A binder at this site has to cover a patch of leucine, valine and tyrosine on exposed helices while also accommodating the serines, glutamines and arginines beside it. The target is a helix-turn-helix protein from Cyanophyceae.

Target sequence: MIQNERQYKVTQTKLRELEQASANIDLEDPSLHPRQILSQKNSYNRVIGTLKQEIAEYEELKSGRIAVFQIESFNELPTALIKARIALGMTQKELAEKIDTQEQQIQRYEANHYHAISFDRLMKIVGALGISFKHSVEIEIEPLESLV

The starting design is a 68-residue minibinder: MTAEERERFDFIYVRLYQKERKGELTEKDIDEAKRLLKEFADDGDEDEDIKNKRYGIKKIIKKYEENQ

In silico complex, binder last:
Amino acid sequence: MIQNERQYKVTQTKLRELEQASANIDLEDPSLHPRQILSQKNSYNRVIGTLKQEIAEYEELKSGRIAVFQIESFNELPTALIKARIALGMTQKELAEKIDTQEQQIQRYEANHYHAISFDRLMKIVGALGISFKHSVEIEIEPLESLV
Amino acid sequence: MTAEERERFDFIYVRLYQKERKGELTEKDIDEAKRLLKEFADDGDEDEDIKNKRYGIKKIIKKYEENQ
């Protein structure tokens, strides 16, 4: 996913490059068999589609129209935090400043989807984003059966 | 192949081809290409699209190694 403006601009440039390359596949190598040309075009089109989707998702987050993120399980929380930051219009630098760390540290956290973050630091991130949980969460466990 | 595996395959395939066109292939790129071919080895039931792409990757590797 696109996480900042630099990645957004790089992705837009890459998309334009691939669209140009895809349009010229037939013209650039007369030694290719028709099936090879078709396979190349299919690969370029699939990658182009992925980049377009990532760009569209980033633009939607930045639109100011999204304020609620639903997660189905706890493992979705890291992605939701990244999306929440983008939707708030908060840069990685601004988030870093809010928790007294450097921009590069936020970039590393988000690149790794917060995998290695301490719980204390994760709670600072949640606090800095101003996240409210709208509903309580129930944790259901199956009790160990006692020997009777 | 899952949809996610196919997406990753296509991404690597396009990157390798773009680098070859630009003359920017490195040993690390070739190592990645070889790992990709090993991960998605031909089991006889692959679709024609994947077979053609694997062939293209093999040609990239061969050409790079001949230009050592």
């Amino acid at each position: 996913m696109i996480q900042n403006e630099r990645q957004y601009k790089v992705t837009q440039t890459k998309l334009r490059e691939l669209e140009q390359a895809s349009a010229n596949i037939d013209l650039e190598d007369p030694s290719l068999h028709p099936r090879q040309i078709l396979s190349q075009k299919n690969s370029y089109n699939r990658v182009i589609g992925t980049l377009k989707q990532e760009i569209a998702e980033y633009e939607e987050l930045k639109s100011g129209r999204i304020a609620v993120f639903q997660i189905e399980s706890f493992n979705e929380l890291p992605t939701a935090l990244i999306k929440a930051r983008i939707a708030l219009g908060m840069t990685q630098k601004e988030l870093a400043e809010k928790i007294d760390t450097q921009e590069q540290q936020i970039q590393r956290y988000e690149a790794n989807h917060y995998h290695a973050i301490s719980f204390d630091r994760l709670m600072k991130i949640v606090g800095a984003l101003g996240i409210s949980f709208k509903h309580s969460v129930e944790i259901e466990i199956e009790p160990l059966e006692s020997l009777v | 192949m899952t949809a996610e595996e196919r997406e990753r395959f296509d991404f690597i395939y396009v990157r390798l081809y773009q680098k070859e066109r630009k003359g920017e292939l490195t040993e690390k790129d070739i190592d990645e290409a070889k790992r990709l071919l090993k991960e998605f080895a031909d089991d006889g039931d692959e679709d024609e699209d994947i077979k053609n792409k694997r062939y293209g990757i093999k040609k990239i590797i061969k050409k790079y190694e001949e230009n050592q």

All structures and binding changes described here are computed predictions, not laboratory measurements. Each mutant is made from, and compared with, the best design so far, called the incumbent.

## Mutant 1: D10L, E46D, E48I

On binder helix 1, D10 hydrogen-bonds to target S43 and forms a salt bridge with target R46. E48, on helix 4, pairs with target R35, while E46, on helix 3, has no steady partner. Predicted binding is greatly reduced. No reliable pose emerges, but removing the acidic partners of both arginines is a plausible cause.

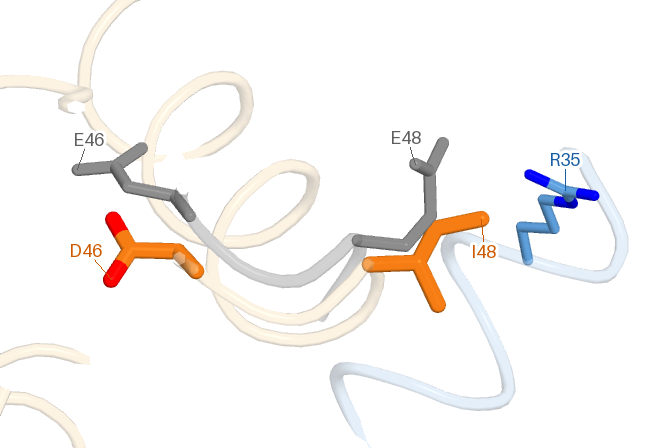
E48I and E46D are overlaid on the incumbent's pose with target R35, with old side chains gray, new ones orange and target residues blue. The close-ups each come from a single predicted structure, whose polar contacts are dashed; the description keeps to bonds found in a majority of the models.

## Mutant 2: D10L, E48I

The acids facing target R46 and R35 again become hydrophobic, now with binder E46 intact. This mutant is expected to be a much weaker binder, and its placement is uncertain. E46D is therefore unnecessary for the loss, although the other two replacements cannot be separated.

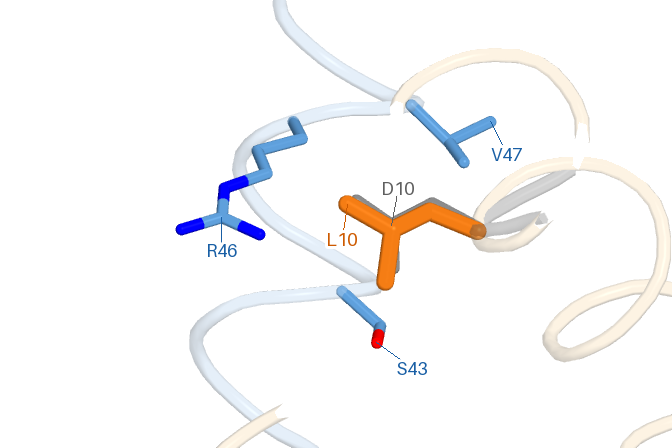
D10L is overlaid on the incumbent's pose beside target S43, R46 and V47.

## Mutant 3: D10S, Y17T, D49H

Binder D10 and D49 both pair with target R46 and hydrogen-bond to target S43 and S39, respectively. Y17, on helix 1, lies against target Q40 and Y44. The replacements are predicted to impair binding severely. With no dependable pose, lost charge pairing and lost aromatic packing both remain possible explanations.

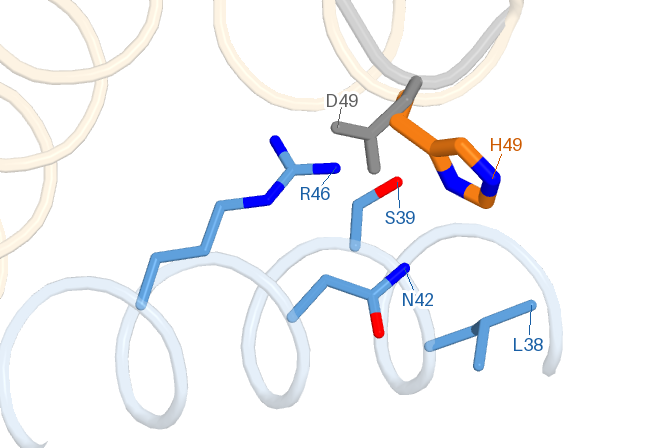
D49H is superimposed on the incumbent's pose with target L38, S39, N42 and R46.

## Mutant 4: V14I, Q18V, E48V

In the middle of helix 1, V14 nestles among target L18, S43, Y44 and V47. Binder Q18 hydrogen-bonds to target Y44, and E48 pairs with target R35. The mutant underperforms badly in silico and finds no convincing pose. Isoleucine may crowd a snug site, and the new valines cannot keep the polar interactions.

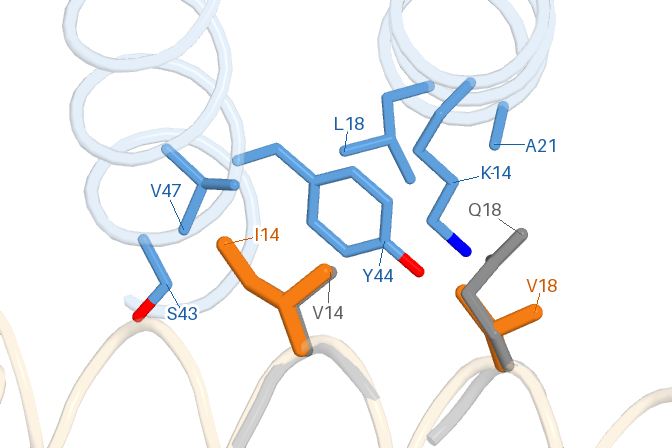
V14I and Q18V are overlaid on the incumbent's pose near target L18, S43, Y44 and V47.

## Mutant 5: R6Y, N52F, K59R

R6, on helix 1, sits near the similarly charged target R46. On helix 4, N52 hydrogen-bonds to target S39 and K59 grazes target Q36. Predicted binding is improved, and this mutant becomes the incumbent.

F52 now rests against target H33, R35 and Q36, while Y6 and R59 only brush target R46 and L32, respectively. Binder D49 gains a backbone hydrogen bond to target S39, and binder R21 bonds to the backbone of target A21. Added aromatic packing and relief of charge repulsion could both contribute.

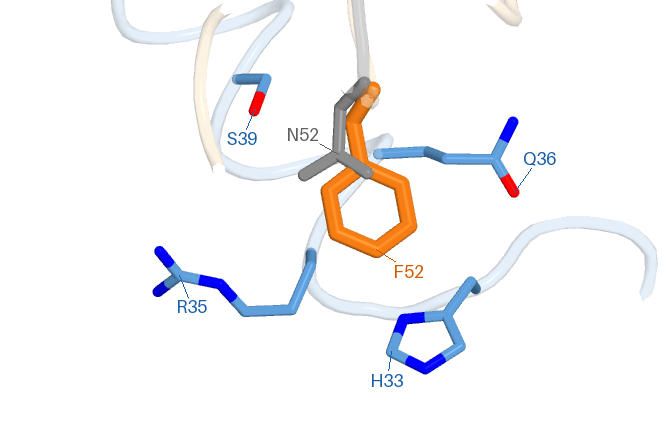
N52F is shown with target H33, R35, Q36 and S39.

## Mutant 6: E7K, Q18E

Both positions lie on helix 1. E7 hydrogen-bonds to target T50, while Q18 contacts target L18 and Y44 and hydrogen-bonds to the latter. Predicted binding is much stronger, so both replacements join the incumbent.

K7 lies against target T50, and E18 keeps the glutamine's contacts. These modest changes do not explain so large a gain. A carboxylate may accept the tyrosine's hydrogen bond more strongly, and lysine may suit the nearby target E54, but neither replacement is tested alone.

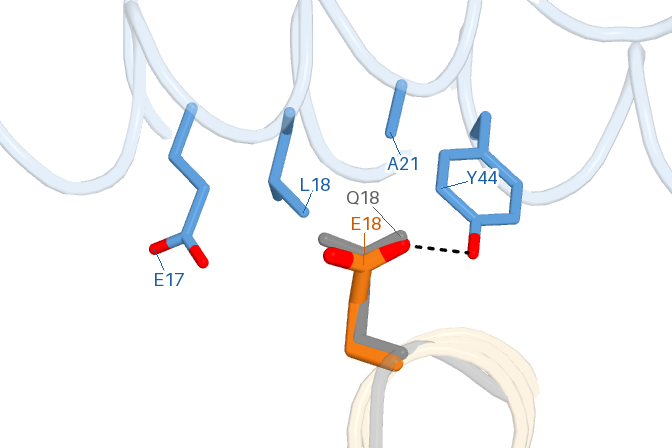
Q18E is shown with target E17, L18, A21 and Y44.

## Mutant 7: F11Y, Y17R, E46D

On helix 1, F11 covers target V47, T50 and L51, and Y17 covers target Q40 and Y44. Binder E46 makes no lasting contact. Predicted binding is sharply reduced, with no trustworthy pose. Adding a hydroxyl and a charge at two packing positions probably makes them costlier to bury.

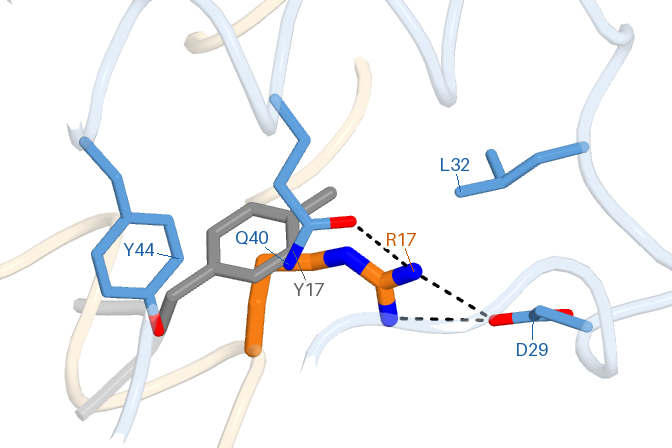
Y17R is shown with target D29, L32, Q40 and Y44.

## Mutant 8: D10L, G56M

Binder D10 engages target S43 and R46, whereas G56, on helix 4, has no steady partner. The pair is predicted to impair binding. L10 touches target R46 without pairing its charge, and M56 only skims target D29, L32 and Q40. The binder shifts, and E48 loses its salt bridge to target R35. The added hydrophobic surface apparently fails to repay the lost polar interactions.

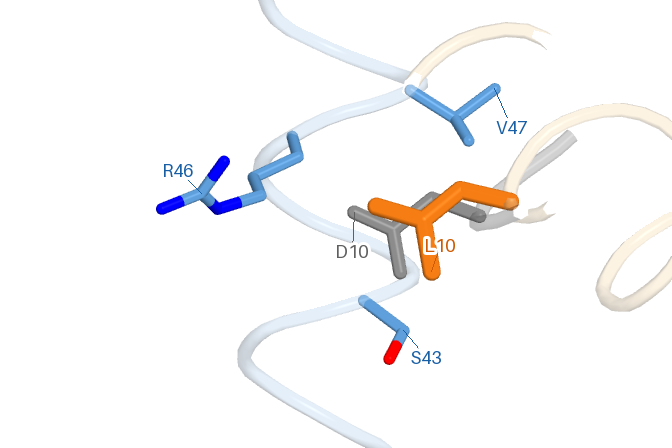
D10L is shown with target S43, R46 and V47.

## Mutant 9: D10L, D43E, E48I

The binder's partners for target R46 and R35 are replaced along with D43, a helix 3 residue without regular target contact. The mutant underperforms in silico. L10 leans on target R46, but neither I48 nor E43 engages the target. Binder K7 gains a salt bridge to target E54, seemingly too little to offset those removed.

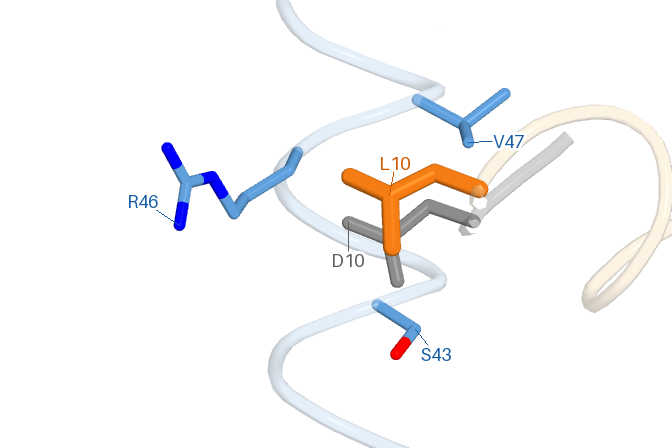
D10L appears beside target S43, R46 and V47.

## Mutant 10: V14W, F52T

Binder V14 occupies the hydrophobic patch around target Y44, and F52 covers target H33, R35 and Q36. The result is expected to be a far weaker binder and cannot be placed reliably. Tryptophan is probably too large for the valine's space, while threonine offers much less surface than phenylalanine.

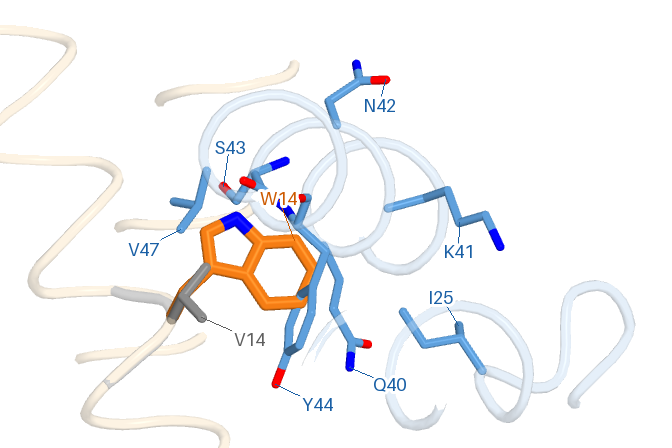
V14W is overlaid on the incumbent's pose near target Q40, S43, Y44 and V47.

## Mutant 11: D10L, F11Y, K53A

Binder D10 and helix 4 residue K53 both hydrogen-bond to target S43 and lie near target R46. F11 sits against target V47, T50 and L51. Predicted binding is much weaker.

In a shifted pose, L10 contacts target S43 and V47, A53 loses touch, and Y11 meets target K14 and hydrogen-bonds to target E17. Binder V14 also leaves target V47. Losing the serine's partners and relocating the ring may together pull the helices out of register.

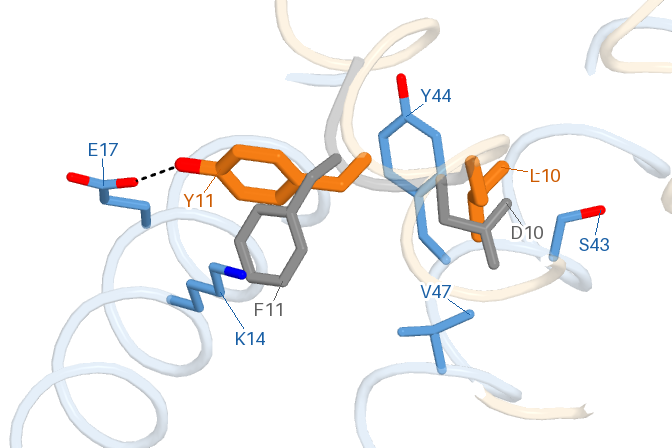
D10L and F11Y are shown with target K14, E17, S43, Y44 and V47, with the incumbent overlaid on the new pose.

## Mutant 12: D10Q, D49H

Binder D10 bonds to target S43 and R46, and D49 holds target S39 through both side chain and backbone. Predicted binding is reduced. The pose moves, and Q10 keeps the serine hydrogen bond but lacks the salt bridge. H49 touches target N42 and retains only its backbone bond to target S39. This suggests that polarity alone cannot stand in for these aspartates, though either change could be responsible.

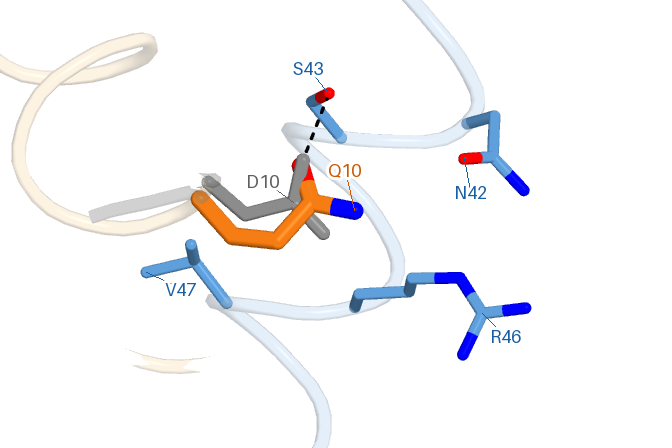
D10Q is shown with target N42, S43, R46 and V47.

## Mutant 13: Y6Q, Y17R

In the incumbent, Y6 rests on target R46, and Y17 on target Q40 and Y44. Replacing both is predicted to impair binding. Q6 hardly reaches target R46, while R17 stays against target Y44 and forms a salt bridge with target E28. That new charge pair seems worth less than the aromatic packing given up.

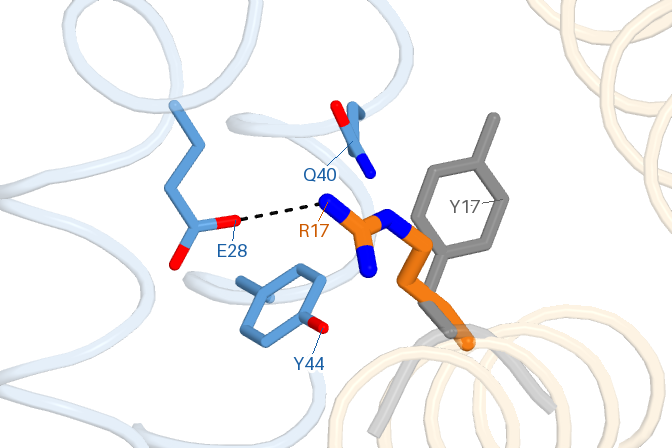
Y17R is shown with target E28, Q40 and Y44.

## Mutant 14: Y13E, E18K, F52N

Y13, on helix 1, lies against target Q40 and S43. Binder E18 hydrogen-bonds to target Y44, and F52 covers target H33, R35 and Q36. The mutant underperforms by a wide margin in silico and has no dependable pose. Likely factors are the two missing rings and lysine's inability to accept a hydrogen bond.

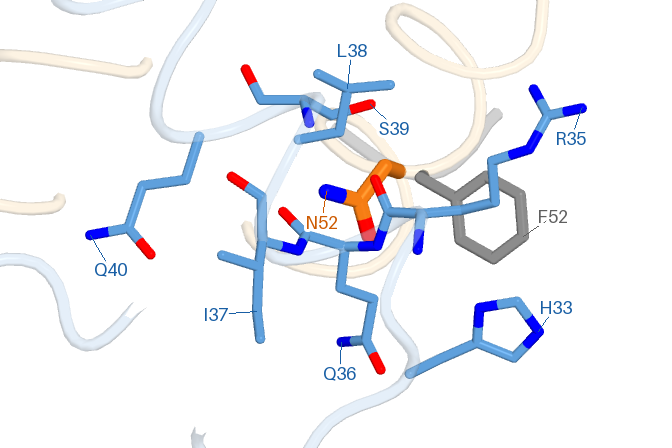
F52N is overlaid on the incumbent's pose near target H33, R35, Q36 and S39.

## Mutant 15: F11Y, R15M

Binder F11 contacts target V47, T50 and L51, while R15, a turn further along, has no steady partner. Predicted binding is greatly reduced. Y11 keeps target V47 but trades its other contacts for a hydrogen bond to target K14, and M15 reaches target L18. Binder K7, F52 and K53 each lose some packing. Every mutant carrying F11Y fares much worse, which suggests that the hydroxyl suits this patch poorly, although it is never tested alone.

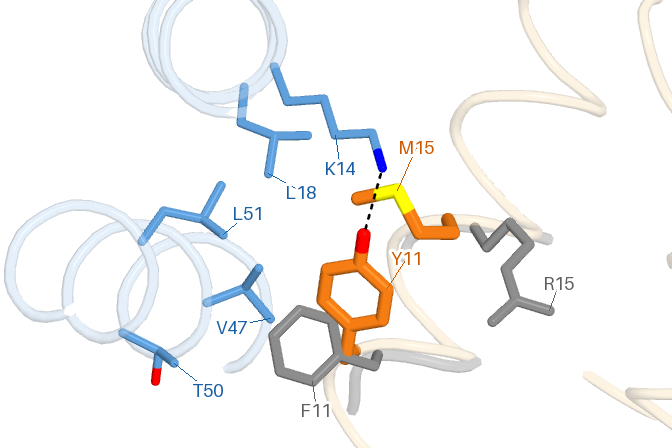
F11Y and R15M are shown with target K14, L18, V47, T50 and L51.

## Mutant 16: D10T, F11I, E18W

Along helix 1, D10 bonds to target S43 and R46, F11 covers the patch around target V47, and E18 meets target L18 and Y44. Predicted binding is far weaker, and no credible pose results. Lost polar partners and altered side-chain shapes may all contribute.

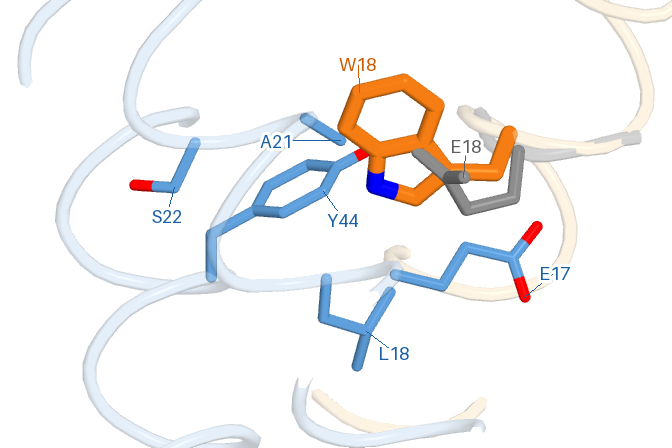
E18W is overlaid on the incumbent's pose with target E17, L18, A21, S22 and Y44.

## The final design

Mutant 6 is the best overall, carrying R6Y, E7K, Q18E, N52F and K59R. Its interface is modelled with confidence, and it is expected to be a much stronger binder than the starting design.

Final sequence: MTAEEYKRFDFIYVRLYEKERKGELTEKDIDEAKRLLKEFADDGDEDEDIKFKRYGIKRIIKKYEENQ

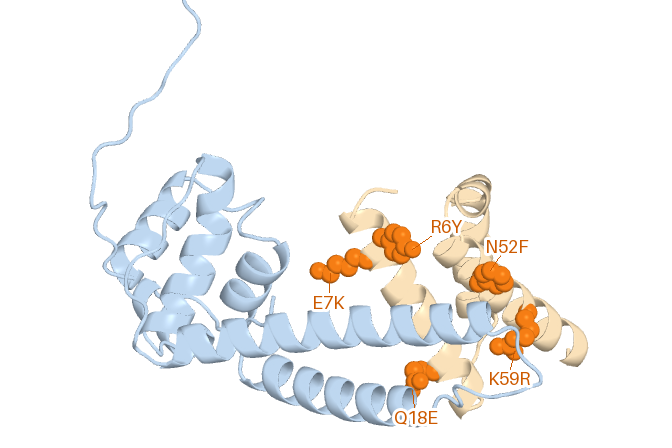
The final complex shows the target in pale blue and the binder in pale orange, with side chains that differ from the start as orange spheres.

## What this target wants

Because replacements always come in groups, preferences at single positions are inferences. On binder helix 1, the predictions favor phenylalanine at 11 against target V47, T50 and L51, and a compact valine at 14 among target L18, Y44 and V47. They also favor tyrosines at 13 and 17 around target Q40, and lysine at 7 together with a glutamate at 18 that bonds to target Y44.

On the polar part of the site, the favored binder has aspartate at 10 for target S43 and R46, with tyrosine at 6 beside that arginine. Helix 4 supplies E48 for target R35, D49 for target S39, K53 for target S43, and an aromatic ring at 52 over target H33, R35 and Q36.

The predictions argue against neutralizing the interface acids, adding a hydroxyl at 11, enlarging residue 14, or trading the contacting rings for nonaromatic polar side chains. A new salt bridge or hydrogen bond at the edge does not rescue predicted binding in any mutant that makes those changes.